Biochemist: The site's most distinctive residue is an arginine set among aspartates on a helix of the target, a chloroperoxidase from Apiospora.

The target sequence is MQYGIQDYIAFDTGLHAYLPHDGKNIDVTITKKALADALNIDEELGQFLFDNAITTNPVPNATAYSLKDLSNHNVLEHDASFSRQDAYFGPQDIFNRTIFAETQSYWHGPIINVTMAAAARQARIRTSNATNPQFSLSDLGSGFSLGEAAAYLIILGDRGSHTARRNVVEYLFENEKLPTELGWQRPQPVVTFDELRDVLDRIYNETDPDIRKLARRGMHG

The starting nanobody is QVQLVESGGGLVQTGDSLRLSCAASGRLVRYYDLGWFRQAPGKERELVAAIRAGSGKTYYADFAKGRFTISRDNAKNMLYLRMSSLKPEDTAVYYCAAFGLPSPGYTPEEADYWGQGTQVTVSS

Structure prediction before any mutation:
């Protein structure tokens, strides 16, 4: 989720006009409205994203979270980010050019498709597993990793083909801003949880079996 | 954690109907897809039907289409399987299962949680 919120949805910078400016006291109503207004996210997906985000606030029965809460390691934040280093190596809440360069190396040509999104994701998982002695990726973290890849194809791309212009996707990651300067417009029709589910399943189906099993072994908690 | 408890199994006659229930509980259980599997003696566990969280989109094995109906009550956190026109070949232990993301095939390997199962026996 924190990638779906922080990186692809530009939750910190792209949505700040819709969020409290101090990044605090973000409740279900604020979350859903920000996602709907900025990205045309449906009620169900908006509620799902809130229900996961609230788990990052350690206060029992909390009804709001802060943007800082979303950075808590291994609650929703996870290893093998597309653009940020694993927490083991240092700050995981800022853009990292070296990490992103690996992701970009699997985006061949001007158009990113499902195959390339799957390749980039699994490369990041392989590199993190090989280099991070504390690497972990739970089933929840794996699901968000898949969802984050599906999100940039759906939110930034063509809904009929589920492909996206590479430069538009790069703009979002590199600037943490919605790429309106490049002609991107709020998605139409509404972005549904079912479409996200369908595309992330396609990304999973193009993921190598050894990577699928690796994520499952990370589910011990 | 998700816990699943099946009930409603029993001995019935060919042609009868039966409703299985599964009580699902746990944090964020509403976001898990739920499904029914069955396992006859000496056979592998096989999907009967699944229902997607939220939208309620349903999926059925070929043998279940037209005879079985999966449904979900989110207010009660209950999953149901209504079985009609039961045949002796439907005799099996029936299991409730829960799936996180991803679950493109609803295979036994994709299930994160299982119930203990309930026996259904269909006599001639």
């Amino acid at each position: 989720m924190q990638y779906g919120i922080q990186d692809y949805i530009a939750f910190d910078t792209g949505l700040h006009a819709y969020l409290p400016h101090d990044g605090k006291n973000i409740d279900v109503t604020i979350t859903k409205k920000a996602l709907a207004d900025a990205l045309n996210i449906d009620e169900e997906l908006g509620q799902f994203l809130f229900d996961n985000a609230i788990t990052t606030n350690p206060v029992p029965n909390a009804t709001a979270y802060s943007l800082k809460d979303l950075s808590n390691h291994n609650v929703l934040e996870h290893d093998a980010s597309f653009s940020r280093q694993d927490a083991y190596f240092g700050p995981q809440d800022i853009f990292n050019r070296t990490i992103f360069a690996e992701t970009q190396s699997y985006w061949h040509g001007p158009i990113i498709n499902v195959t390339m999104a799957a390749a980039a994701r699994q490369a990041r998982i392989r590199t993190s597993n090989a280099t991070n002695p504390q690497f972990s990726l739970s089933d929840l973290g794996s699901g968000f990793s898949l969802g984050e890849a599906a999100a940039y194809l759906i939110i930034l791309g063509d809904r009929g083909s589920h492909t996206a212009r590479r430069n538009v996707v790069e703009y979002l990651f590199e600037n943490e801003k919605l790429p309106t300067e490049l002609g991107w417009q709020r998605p139409q029709p509404v972005v549904t949880f079912d479409e996200l589910r369908d595309v992330l399943d396609r990304i999973y189906n193009e993921t190598d079996p050894d990577i699928r099993k690796l994520a499952r072994r990370g589910m011990h908690g | 954690q998700v816990q699943l408890v099946e009930s409603g199994g029993g001995l019935v006659q060919t042609g009868d109907s039966l409703r299985l229930s599964c009580a699902a509980s746990g944090r964020l259980v509403r976001y898990y897809d739920l499904g029914w599997f069955r396992q006859a003696p000496g056979k592998e566990r096989e999907l009967v039907a699944a229902i997607r969280a939220g939208s309620g989109k349903t999926y059925y094995a070929d043998f279940a289409k037209g005879r079985f109906t999966i449904s979900r009550d989110n207010a009660k956190n209950m999953l149901y399987l209504r079985m009609s026109s039961l045949k002796p070949e439907d005799t099996a232990v029936y299991y409730c299962a829960a799936f996180g993301l991803p679950s493109p095939g609803y295979t036994p390997e994709e299930a994160d949680y299982w119930g203990q199962g309930t026996q259904v026996t269909v006599s001639s």

Structural biologist: That is target R197, flanked by D194, D198 and D201. Every structure and outcome here is a computed view of the interface, not a laboratory result. Numbering is sequential along each chain, with no antibody scheme.

Biochemist: Is it true that D33W+L101E in the binder would leave binding unaffected?

Structural biologist: No, predicted binding drops sharply. D33 in CDR1 forms a salt bridge with target R197, while L101 in CDR3 rests against target R197 and L200. Losing that bridge and putting charge beside a leucine may both hurt, but the variant has no reliable pose.

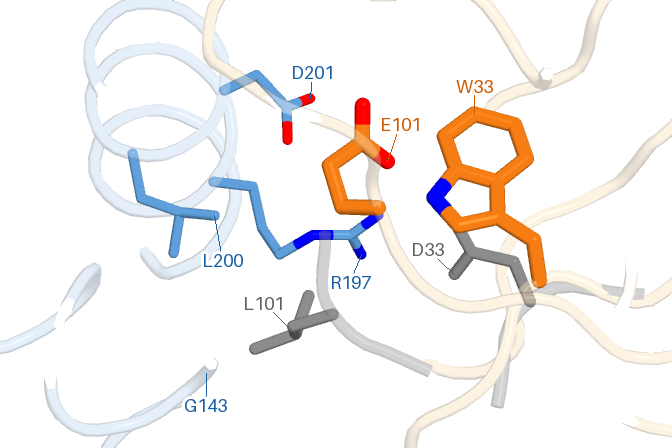
D33W+L101E on the earlier pose near target R197 and L200, with old side chains gray, new ones orange and target residues blue. Only one of the repeated predictions is pictured each time, with dashes for its possible hydrogen bonds; a bond that most other predictions lack is treated as absent in the text.

Biochemist: Imagine changing the starting design only by Y31V. How would affinity compare?

Structural biologist: Predicted affinity is comparable, so the start remains the current lead. Y31 in CDR1 touches target F48 and hydrogen-bonds to D51. Valine lacks the hydroxyl and sits against target F48 and L140. The binder shifts, and new CDR1 contacts may offset losses here and in CDR3.

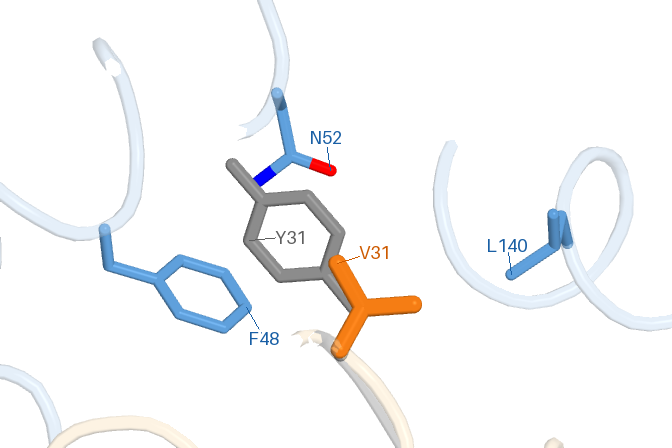
Y31V near target F48, N52 and L140, with the old binder overlaid on the new pose.

Biochemist: Summarise the consequence of L28Y+Y31K+R52E.

Structural biologist: Greatly reduced predicted binding, with no dependable pose. L28 in CDR1 only grazes the target, but Y31K removes a contacting ring, and R52 in CDR2 forms salt bridges with target D194 and D198. Glutamate would probably be repelled there, though its effect isn't isolated.

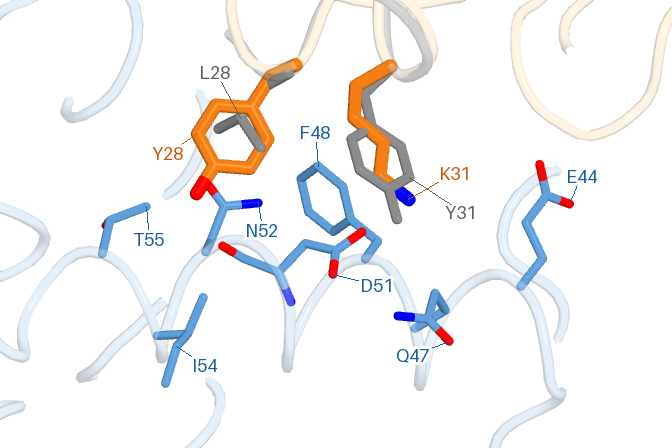
L28Y+Y31K on the earlier pose near target F48, D51 and N52.

Biochemist: With R52D+S103Y+D112L, would binding suffer?

Structural biologist: Yes, severely, in the prediction. Binder position 52 again turns acidic. In CDR3, D112 gives up its salt bridge to target R216, and a bulky ring replaces S103 near target R197 and D201. The variant can't be placed confidently, so any of these could contribute.

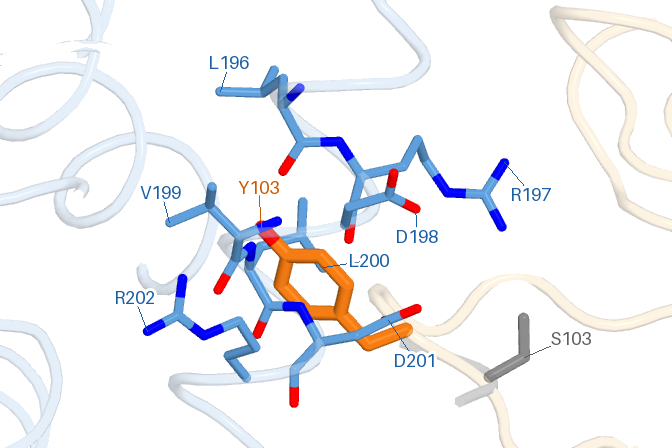
S103Y on the earlier pose near target R197, L200 and D201.

Biochemist: Would R52Y+G54H leave binding unaffected?

Structural biologist: No, predicted binding falls steeply, again without a trustworthy pose. Tyrosine cannot replace the arginine's salt bridges, so losing the positive charge may be enough. Histidine might also crowd CDR2, where G54 just brushes target E44.

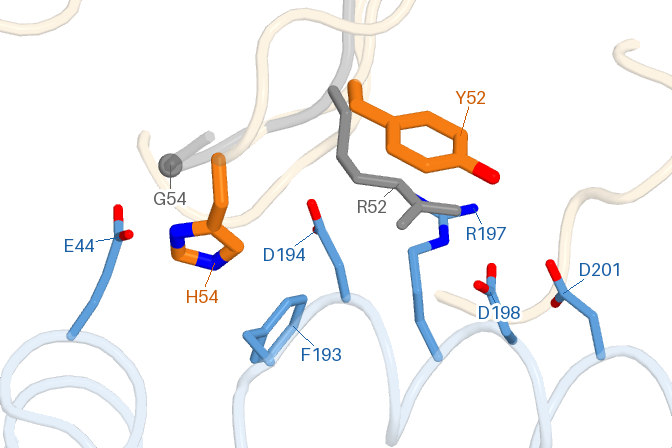
R52Y+G54H near target E44, D194, R197 and D198.

Biochemist: Imagine L28N+A53P+P102G. How would affinity compare?

Structural biologist: Predicted affinity is higher, making this the current lead. Binder N28 hydrogen-bonds to target N52, which leucine only skimmed, and touches M219. Binder P53 meets target R197, whereas alanine merely grazed E44. G102 gives up proline's packing against target L146 and Y204. The pose shifts, binder R27 gains a hydrogen bond to target T55, and binder D33 loses its salt bridge. No single substitution can take the credit.

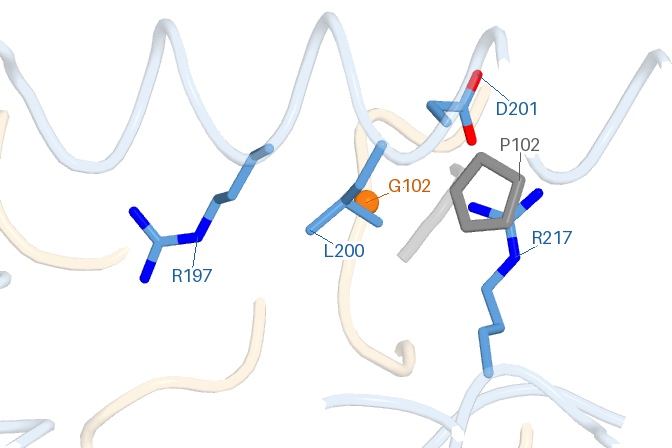
P102G near target R197, L200 and D201, with the old binder overlaid on the new pose.

Biochemist: What is the consequence of adding D112N?

Structural biologist: Enhanced predicted binding, and it joins the current lead. Binder D112 has no stable contact by this stage, while asparagine hydrogen-bonds to target R216. Removing a negative charge near target D139 may also help. As the pose adjusts, binder R52 gains a salt bridge to target D201, and binder P104 settles against target D201 and Y204.

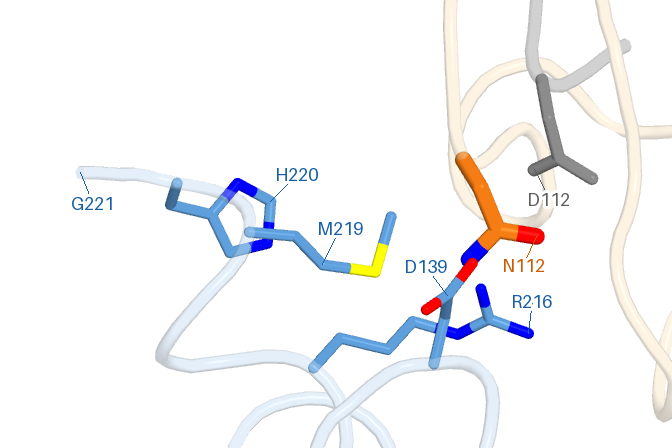
D112N near target D139 and R216.

Biochemist: If N28L+D33L were made, would binding suffer?

Structural biologist: Yes, it is predicted to weaken. Binder position 28 trades its hydrogen bond to target N52 for packing against D51, a poor partner for leucine. Position 33 only skims target R197 either way. The lost bond is a plausible cause, although the pose also moves.

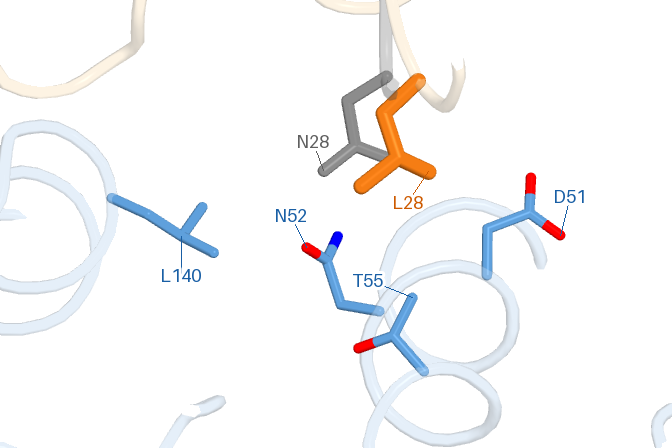
N28L near target D51, N52 and T55.

Biochemist: Is binding unaffected by R30Y+E110Y?

Structural biologist: No, predicted binding drops a long way. Position 30 in CDR1 loses its faint contact with target Q47 and D51. In CDR3, Y110 keeps glutamate's contact with target Y204 and adds a hydrogen bond to R212, while binder P104 leaves target D201. These contacts don't explain so large a loss.

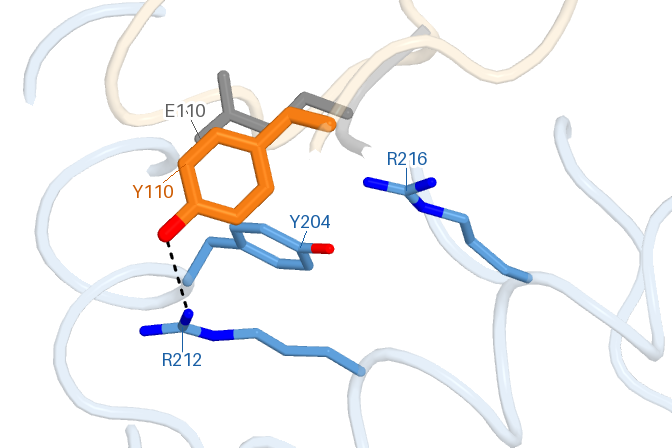
E110Y near target Y204, R212 and R216.

Biochemist: Picture the current lead with N28M+R52K+G54D. How would affinity compare?

Structural biologist: Far lower, as modelled. Methionine lies against target F48 and D51 but loses the bond to N52. Lysine keeps the positive charge yet makes none of arginine's salt bridges. Binder D54 brings a negative charge close to target D194, probably unfavorably, and binder S55 loses its hydrogen bond to that aspartate.

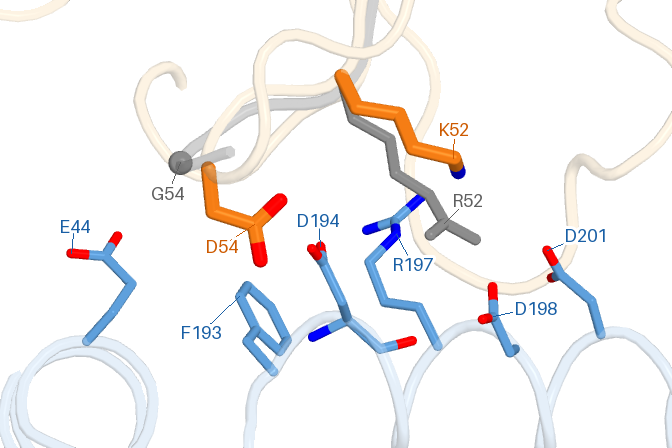
R52K+G54D near target D194, R197, D198 and D201.

Biochemist: Summarise the effect of N28V+R52K+P104Y.

Structural biologist: Much weaker predicted binding. Valine loses the bond to target N52, and lysine bridges only to target D201, perhaps because it lacks arginine's broad guanidinium group. Tyrosine keeps proline's contacts with target Y204 and N205 but exchanges D201 for R212. New backbone hydrogen bonds elsewhere apparently don't compensate.

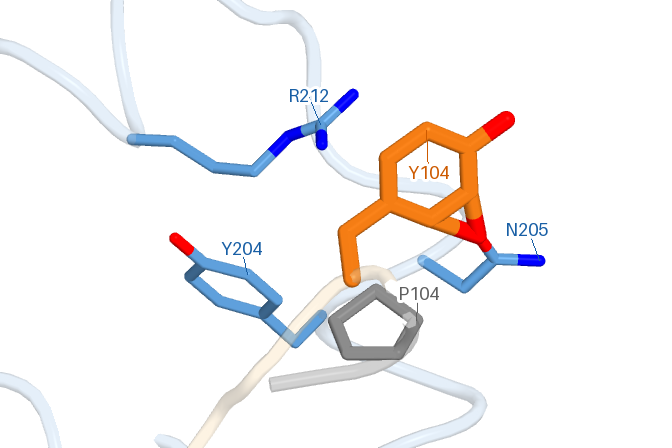
P104Y near target Y204, N205 and R212, with the old binder overlaid on the new pose.

Biochemist: Would binding suffer with G54Y+S55G+L101V?

Structural biologist: Yes, the predicted loss is large. Tyrosine gains packing against target E44 and F193, but glycine drops serine's hydrogen bond to target D194. Binder L101 reaches target G143, F193 and L200, whereas the shorter valine meets R197 and L200 in a shifted pose. Both losses may matter.

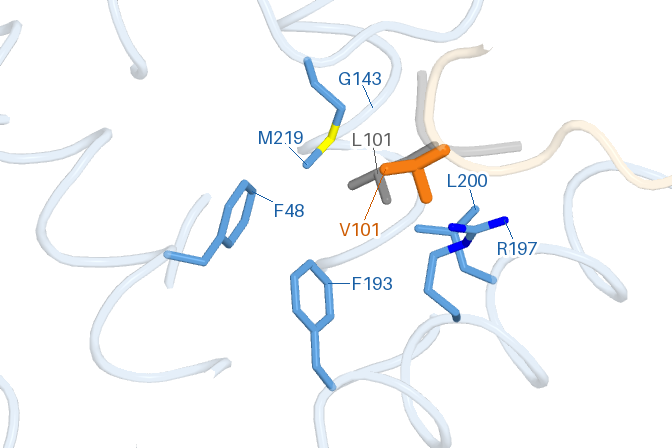
L101V near target G143, F193, R197 and L200.

Biochemist: Would R52N+S55F+P104L leave binding as it is?

Structural biologist: No, it is predicted to fall heavily, and no convincing pose emerges. CDR2 loses the side chains that bond to the target's aspartates, which seems costly. Leucine may also loosen CDR3 where proline lies against target D201, Y204 and N205.

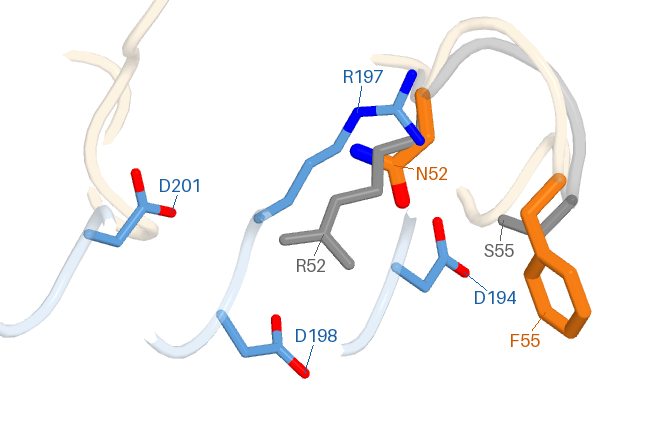
R52N+S55F on the earlier pose near target D194, D198 and D201.

Biochemist: Suppose only R30Y+G54A differs. How would affinity compare?

Structural biologist: It is expected to be lower. Tyrosine again loses arginine's light touch on target Q47 and D51, while alanine makes fuller contact with target E44 than glycine does. Both designs containing R30Y fare worse, so positive charge may help near target D51, but neither isolates it.

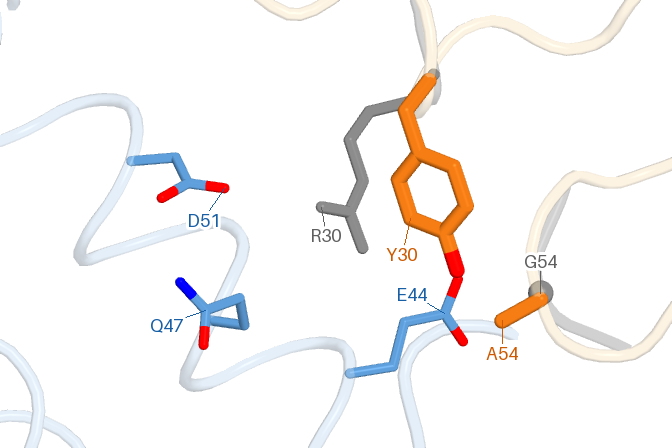
R30Y+G54A near target E44, Q47 and D51.

Biochemist: Summarise the consequence of D33E+N112W.

Structural biologist: Enhanced predicted binding, so both are kept. The longer E33 lies against target R197, which aspartate only grazed, despite approaching target D201. W112 exchanges the hydrogen bond to target R216 for packing against D139 and L140. Binder Y31 gains contact with target F193 and a backbone hydrogen bond to R197, while binder R52 loses its bridge to target D201. The added packing plausibly outweighs the lost polar contacts.

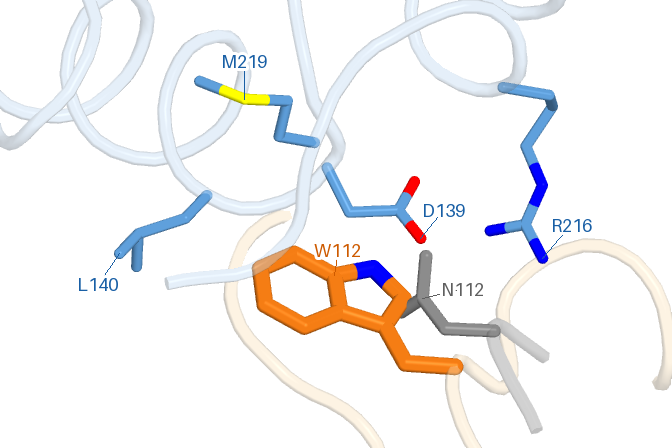
N112W near target D139, L140 and R216.

Biochemist: Which design is best overall?

Structural biologist: That one, carrying L28N+D33E+A53P+P102G+D112W. It is predicted to bind far better than the start, with a confidently modelled interface.

Its sequence is QVQLVESGGGLVQTGDSLRLSCAASGRNVRYYELGWFRQAPGKERELVAAIRPGSGKTYYADFAKGRFTISRDNAKNMLYLRMSSLKPEDTAVYYCAAFGLGSPGYTPEEAWYWGQGTQVTVSS

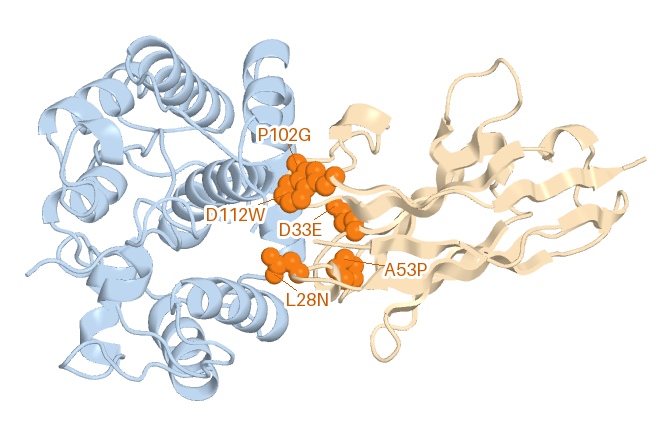
The final complex, with the target pale blue, the binder pale orange and side chains that differ from the start as orange spheres.

Biochemist: What does this target want from a binder?

Structural biologist: The predictions favor arginine at binder position 52 and serine at 55 facing the aspartates around target D194, with binder E33 and P53 against target R197. They favor leucine at 101 for target F193 and L200, proline at 104 for target Y204, and asparagine at 28 to bond with target N52. Position 31 covers target F48 with tyrosine, though valine does about as well in the starting design. At 112, neutral asparagine is preferred to aspartate, and tryptophan does better still alongside E33.

The predictions disfavor replacing binder R52, even with lysine, along with enlarging G54, shortening or charging L101, and putting tyrosine at 30. Those warnings all come from combined substitutions, and the most consistently supported is to keep R52.